# A nanobody against an actinomycete SDR family oxidoreductase

The site on this SDR family oxidoreductase from Actinomycetes posed a problem of mixed chemistry. Nonpolar side chains lay among both acidic and basic ones, so a binder had to cover greasy surface while accommodating charges of either sign. The structures and binding changes described here all came from computation, with nothing measured.

Target sequence, possibly a single domain of the protein: MRIAVTTPTGNVGRHVVALLIRAGLRPLVLARDPGRLDPGVRREVDAVAVDQRDPEAVIAATAGVDALFWVDPRPRARTRSTTTRRPRRAW

Starting nanobody (VHH): EVQLVESGGGLVQPGGSLRLSCVGSGRTSSIYYMGWYRQAPGQEPEFLARITRGGEIKYADSVKGRFTISRDLAKSTVYLQMDYLKPEDTAVYYCNAWSLARLKEAWGQGTQVTVSS

Residues were numbered sequentially along each chain, without an antibody numbering scheme. At each step a script made one substitution in the parent sequence, meaning the best design up to that point.

## CDR2 and the target's Arg53

The first step changed binder glutamate 56 to lysine, and the modelled interaction got weaker. Glu56, in CDR2, had rested against the target's Arg53 and formed a salt bridge with it. Lysine only grazed that arginine, as might be expected of two positive side chains.

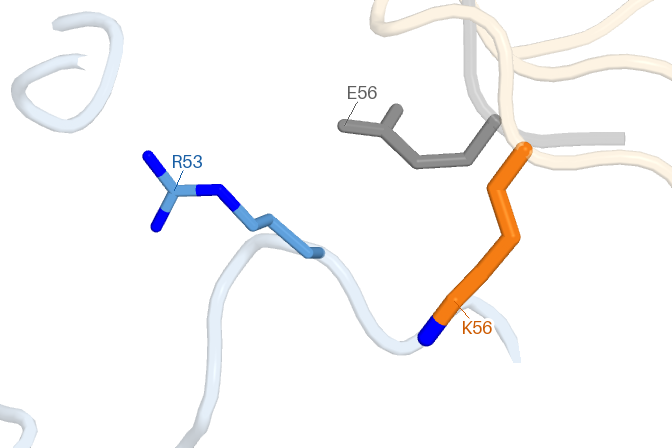
Binder glutamate 56 to lysine beside target Arg53, with the old side chain in gray, the new one in orange and target residues in blue. Dashes in these pictures mark polar contacts in a single prediction; the text counts only contacts that most of the models share.

Changing binder glutamate 56 to arginine also ranked lower. The arginine lay against target Arg53, hydrogen-bonded to its backbone and made a salt bridge with target Asp51. These contacts apparently did not repay the loss of the original charge pair, and Glu56 stayed.

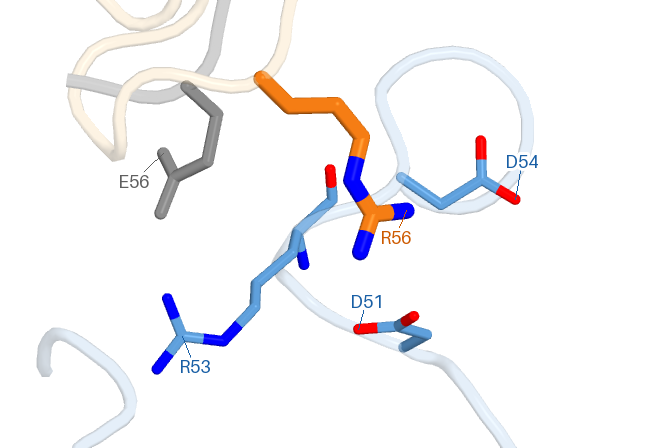
Binder glutamate 56 to arginine, with target Asp51, Arg53 and Asp54.

## The loops around the target's Pro55 and Trp91

With tyrosine 32 to leucine in CDR1, the nanobody was expected to be a weaker binder. Tyr32 had covered target Pro55, Val58 and Trp70 while hydrogen-bonding to the backbone of target Gln52. Leucine kept Pro55 and Trp70 and traded Val58 for Ile59, but its side chain could not make the hydrogen bond. The salt bridge from binder Lys58 to target Glu56 also disappeared, so the cost may have extended beyond this position.

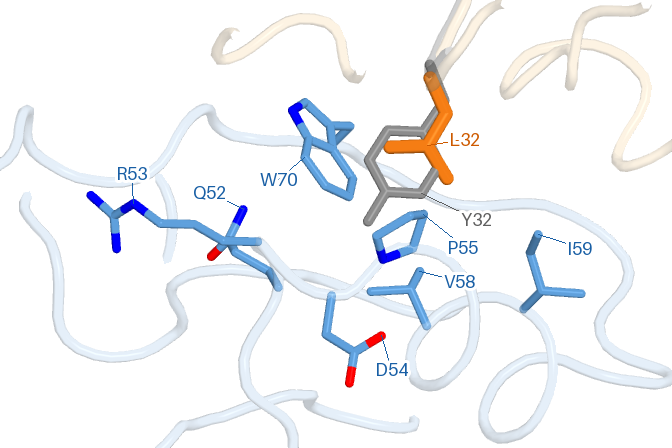
Binder tyrosine 32 to leucine, with target Gln52, Pro55, Val58, Ile59 and Trp70.

Binder threonine 52 to glycine, in CDR2, weakened the modelled interaction. Threonine had sat against the ring of target Pro55, whereas glycine merely brushed target Trp91. Removing the side chain probably left nonpolar surface uncovered and may have loosened the loop.

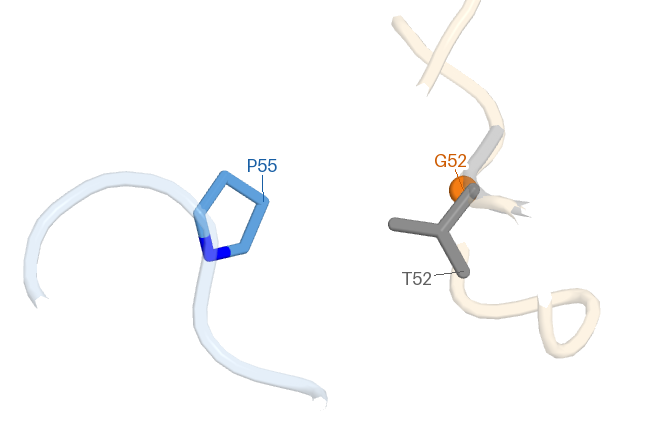
Binder threonine 52 to glycine, with target Pro55.

After binder threonine 28 to asparagine, the predicted ranking was essentially unchanged. Both of these small polar residues made only glancing contact with target Trp91, suggesting that this part of CDR1 was peripheral. The starting design remained the parent sequence.

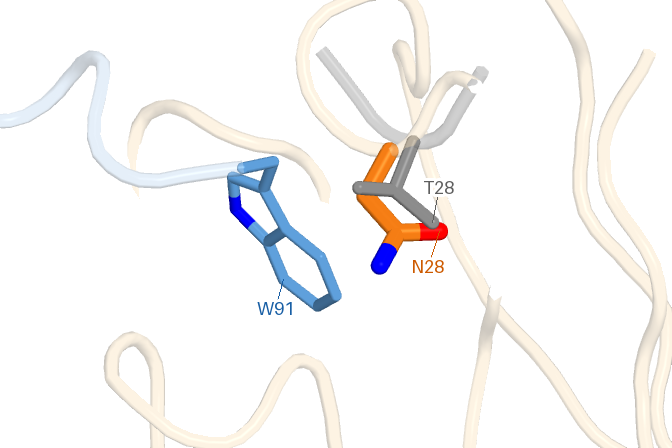
Binder threonine 28 to asparagine, with target Trp91.

## Charged and neighboring positions in CDR2

Binder lysine 58 to asparagine ranked far lower. Lys58 had formed a salt bridge with the target's Glu56, in a helix, and the variant could not be placed reliably on the target. A shorter, neutral side chain would forfeit that pairing, although without a dependable structure this explanation remained tentative.

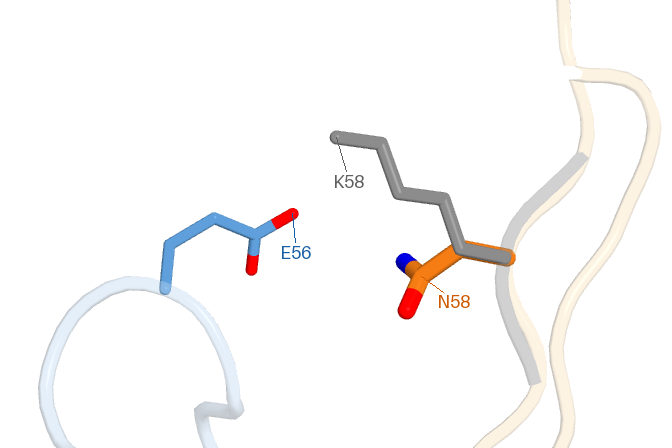
Binder lysine 58 to asparagine, overlaid on the parent sequence's pose, with target Glu56.

The modelled interaction became much weaker with binder glutamate 56 to aspartate. Aspartate still touched target Arg53 but no longer formed the salt bridge. Since it has the same charge and is one methylene shorter, reach appeared to matter as well as sign.

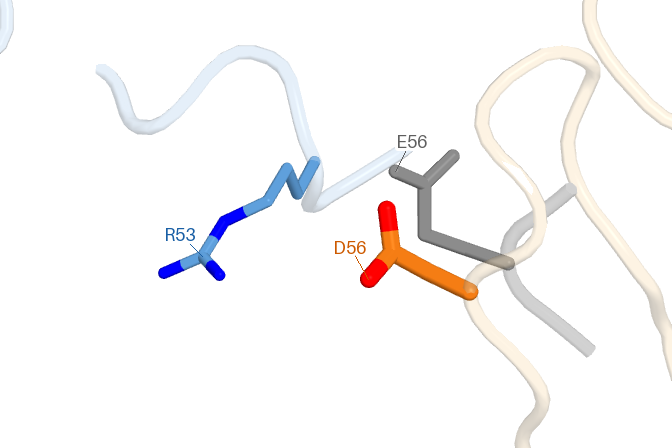
Binder glutamate 56 to aspartate, with target Arg53.

Glycine 54 to lysine gave a nanobody expected to bind far more weakly. The binder's Gly54 had made no consistent contact, and the variant had no trustworthy bound arrangement. A long, positive side chain may have been unwelcome near target Arg53 and Arg88.

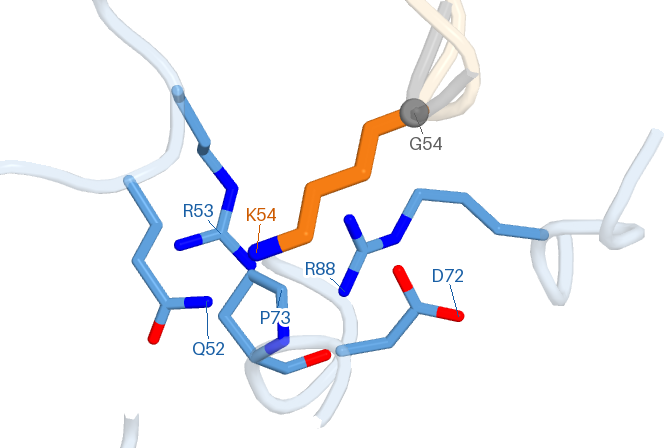
Binder glycine 54 to lysine, overlaid on the parent sequence's pose, with target Gln52, Arg53, Asp72, Pro73 and Arg88.

## CDR1 at the target's Trp91

Binder isoleucine 31 to tryptophan ranked much lower. Ile31 had been one of several side chains gathered around target Trp91. The new tryptophan found no lasting contact, and binder Met34 lost its hold on Trp91 too. The bulky ring probably did not fit where the compact isoleucine had.

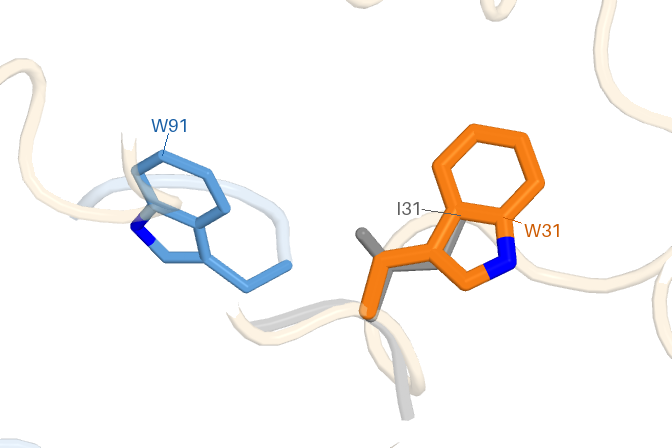
Binder isoleucine 31 to tryptophan, with target Trp91.

## The CDR2 turn and the target's Pro73

Binder glycine 54 to threonine made the modelled interaction stronger. Where glycine had lacked a regular partner, threonine settled against target Pro73, and binder Glu56 gained a second salt bridge, to target Arg76. Unlike lysine, a short, neutral side chain could apparently use this space without bringing positive charge toward the arginines. This variant became the parent sequence.

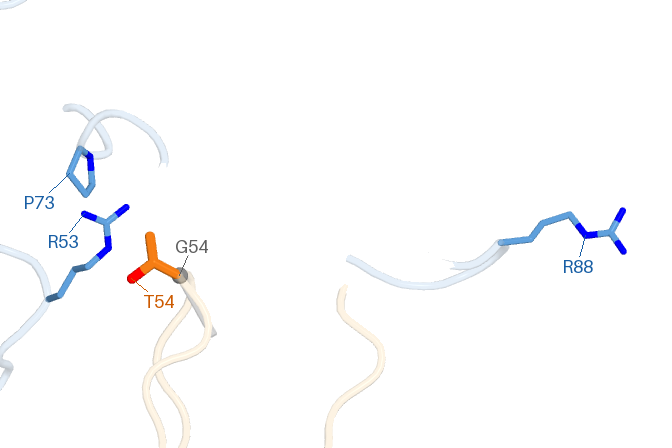
Binder glycine 54 to threonine, with target Arg53, Pro73 and Arg88.

## The target's Gln52 to Glu56 stretch

In the design carrying Thr54, binder tyrosine 32 to phenylalanine ranked far lower. The ring still met target Pro55, Val58 and Trp70, but the hydrogen bond to the target's Gln52 backbone was gone, as was the bridge from binder Lys58 to target Glu56. Leucine had lost the same two links, which pointed to the tyrosine hydroxyl as an anchor. The contacts did not explain why the drop was larger here.

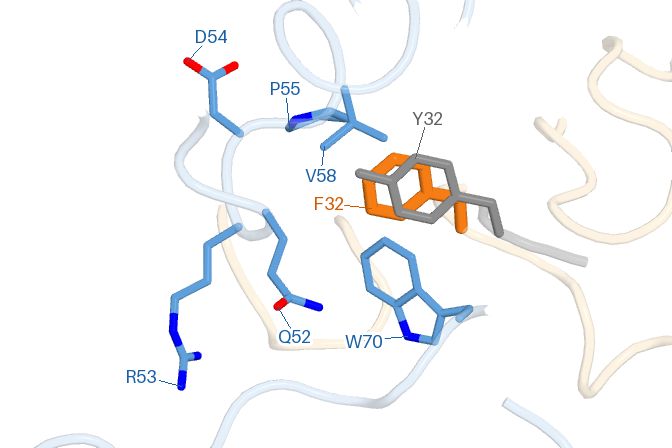
Binder tyrosine 32 to phenylalanine, with target Gln52, Pro55, Val58 and Trp70.

A much weaker modelled interaction followed binder glutamate 56 to serine. The glutamate now paired with both Arg53 and Arg76 of the target, and serine had neither the charge nor the length to replace it. No dependable pose emerged for the variant.

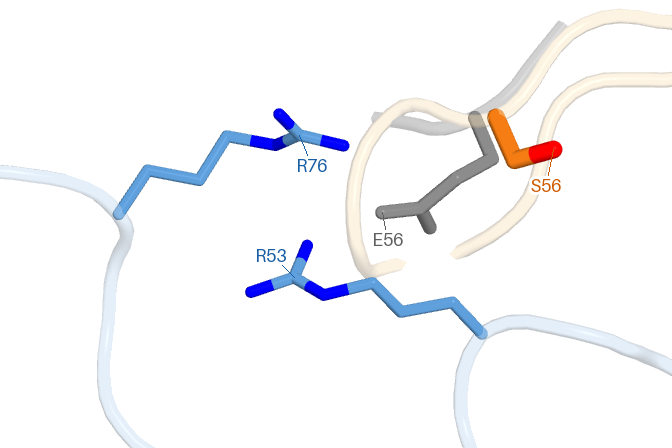
Binder glutamate 56 to serine, with target Arg53 and Arg76.

With binder threonine 52 to proline, the design was expected to be a far weaker binder. Threonine had contacted target Pro55, but the variant's position on the target was uncertain. Proline restricts the backbone and lacks an amide hydrogen, so it may have distorted CDR2.

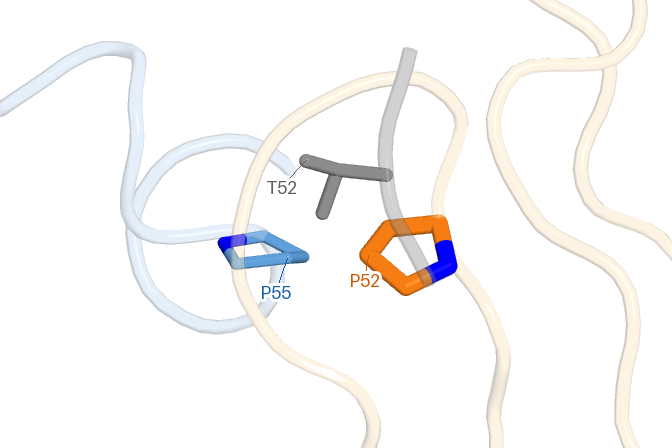
Binder threonine 52 to proline, with target Pro55.

Binder glutamate 56 to lysine, repeated with Thr54 present, ranked far lower. It removed the partner of target Arg53 and Arg76, and the complex could not be modelled with confidence. The penalty exceeded that of the first step, plausibly because two salt bridges were now at stake.

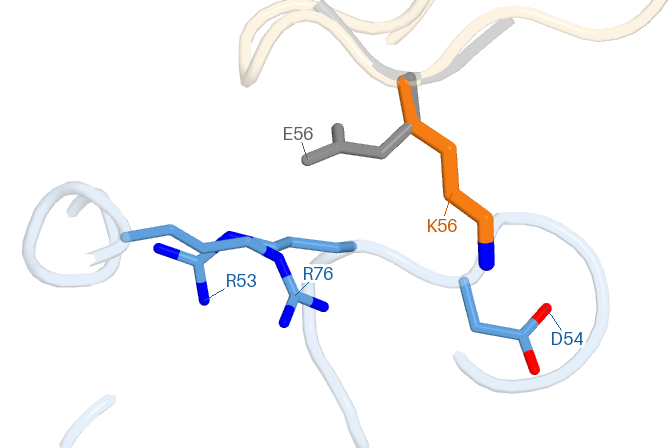
Binder glutamate 56 to lysine, with target Arg53, Asp54 and Arg76.

Binder threonine 52 to isoleucine strengthened the modelled interaction. Isoleucine kept the contact with target Pro55 and added one with target Arg53, while binder Leu103 in CDR3 picked up target Val65. Isoleucine branches at the beta carbon like threonine but offers more hydrocarbon, so it probably preserved the loop's shape, as glycine and proline may not have, while covering more surface. Ile52 joined Thr54 in the parent sequence.

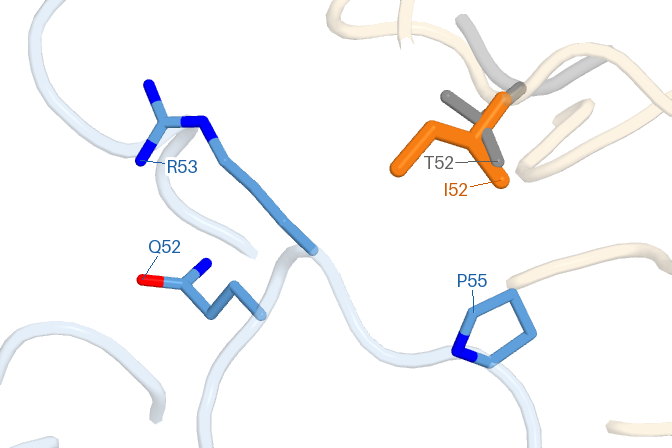
Binder threonine 52 to isoleucine, with target Gln52, Arg53 and Pro55.

On that background, binder tyrosine 32 to phenylalanine was expected to give a much weaker binder. Tyrosine had still linked the target's Gln52 backbone with its Pro55, Val58 and Trp70, whereas the variant yielded no convincing pose. The result again suggested a need for the hydroxyl, and Tyr32 was retained.

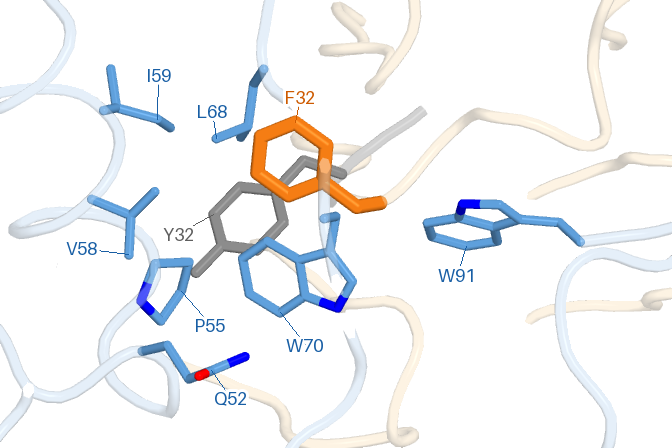
Binder tyrosine 32 to phenylalanine, with target Gln52, Pro55, Val58 and Trp70.

## The whole interface

The best design carried two substitutions, glycine 54 to threonine and threonine 52 to isoleucine. It ranked higher than the starting nanobody, and its interface was predicted with confidence.

Final sequence: EVQLVESGGGLVQPGGSLRLSCVGSGRTSSIYYMGWYRQAPGQEPEFLARIIRTGEIKYADSVKGRFTISRDLAKSTVYLQMDYLKPEDTAVYYCNAWSLARLKEAWGQGTQVTVSS

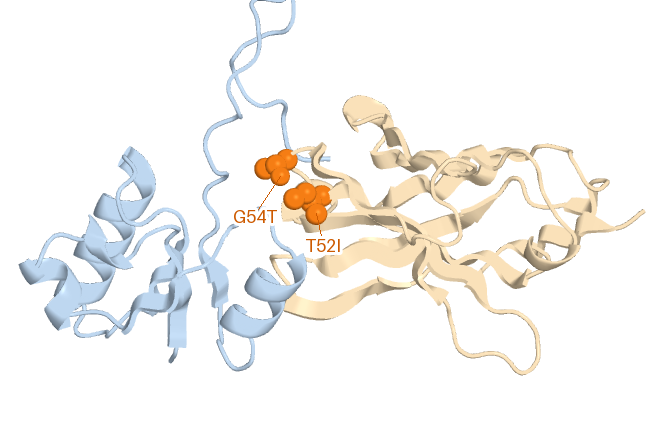
The final complex, with the target in pale blue, the binder in pale orange and the side chains that differ from the start as orange spheres.

The predictions favored nonpolar coverage held in place by specific polar links. Target Trp91 was surrounded by binder Ile31, Met34, Ile51 and Arg53 and by framework residues Arg71, Leu73 and Val78. In CDR3, Trp98, Leu100 and Leu103 covered target Ile59, Trp70, Val65 and Leu68. Binder Arg50 and Arg53 paired with target Glu56 and Asp72, respectively. Of these binder positions only 31 was varied, and isoleucine was preferred to the larger tryptophan.

Elsewhere on the binder, the predictions favored tyrosine at 32, for both its ring and its hydroxyl, and glutamate at 56, long enough to pair with target Arg53 and Arg76. They preferred a branched hydrophobic residue at 52, against target Pro55, and a small neutral one at 54, against target Pro73. Lysine was favored over asparagine at 58, although its salt bridge was not among the final contacts. They disfavored removing the hydroxyl at 32, glycine or proline at 52, a shortened side chain at 56, and positive charge at 54 or 56, where the binder faced the target's arginines.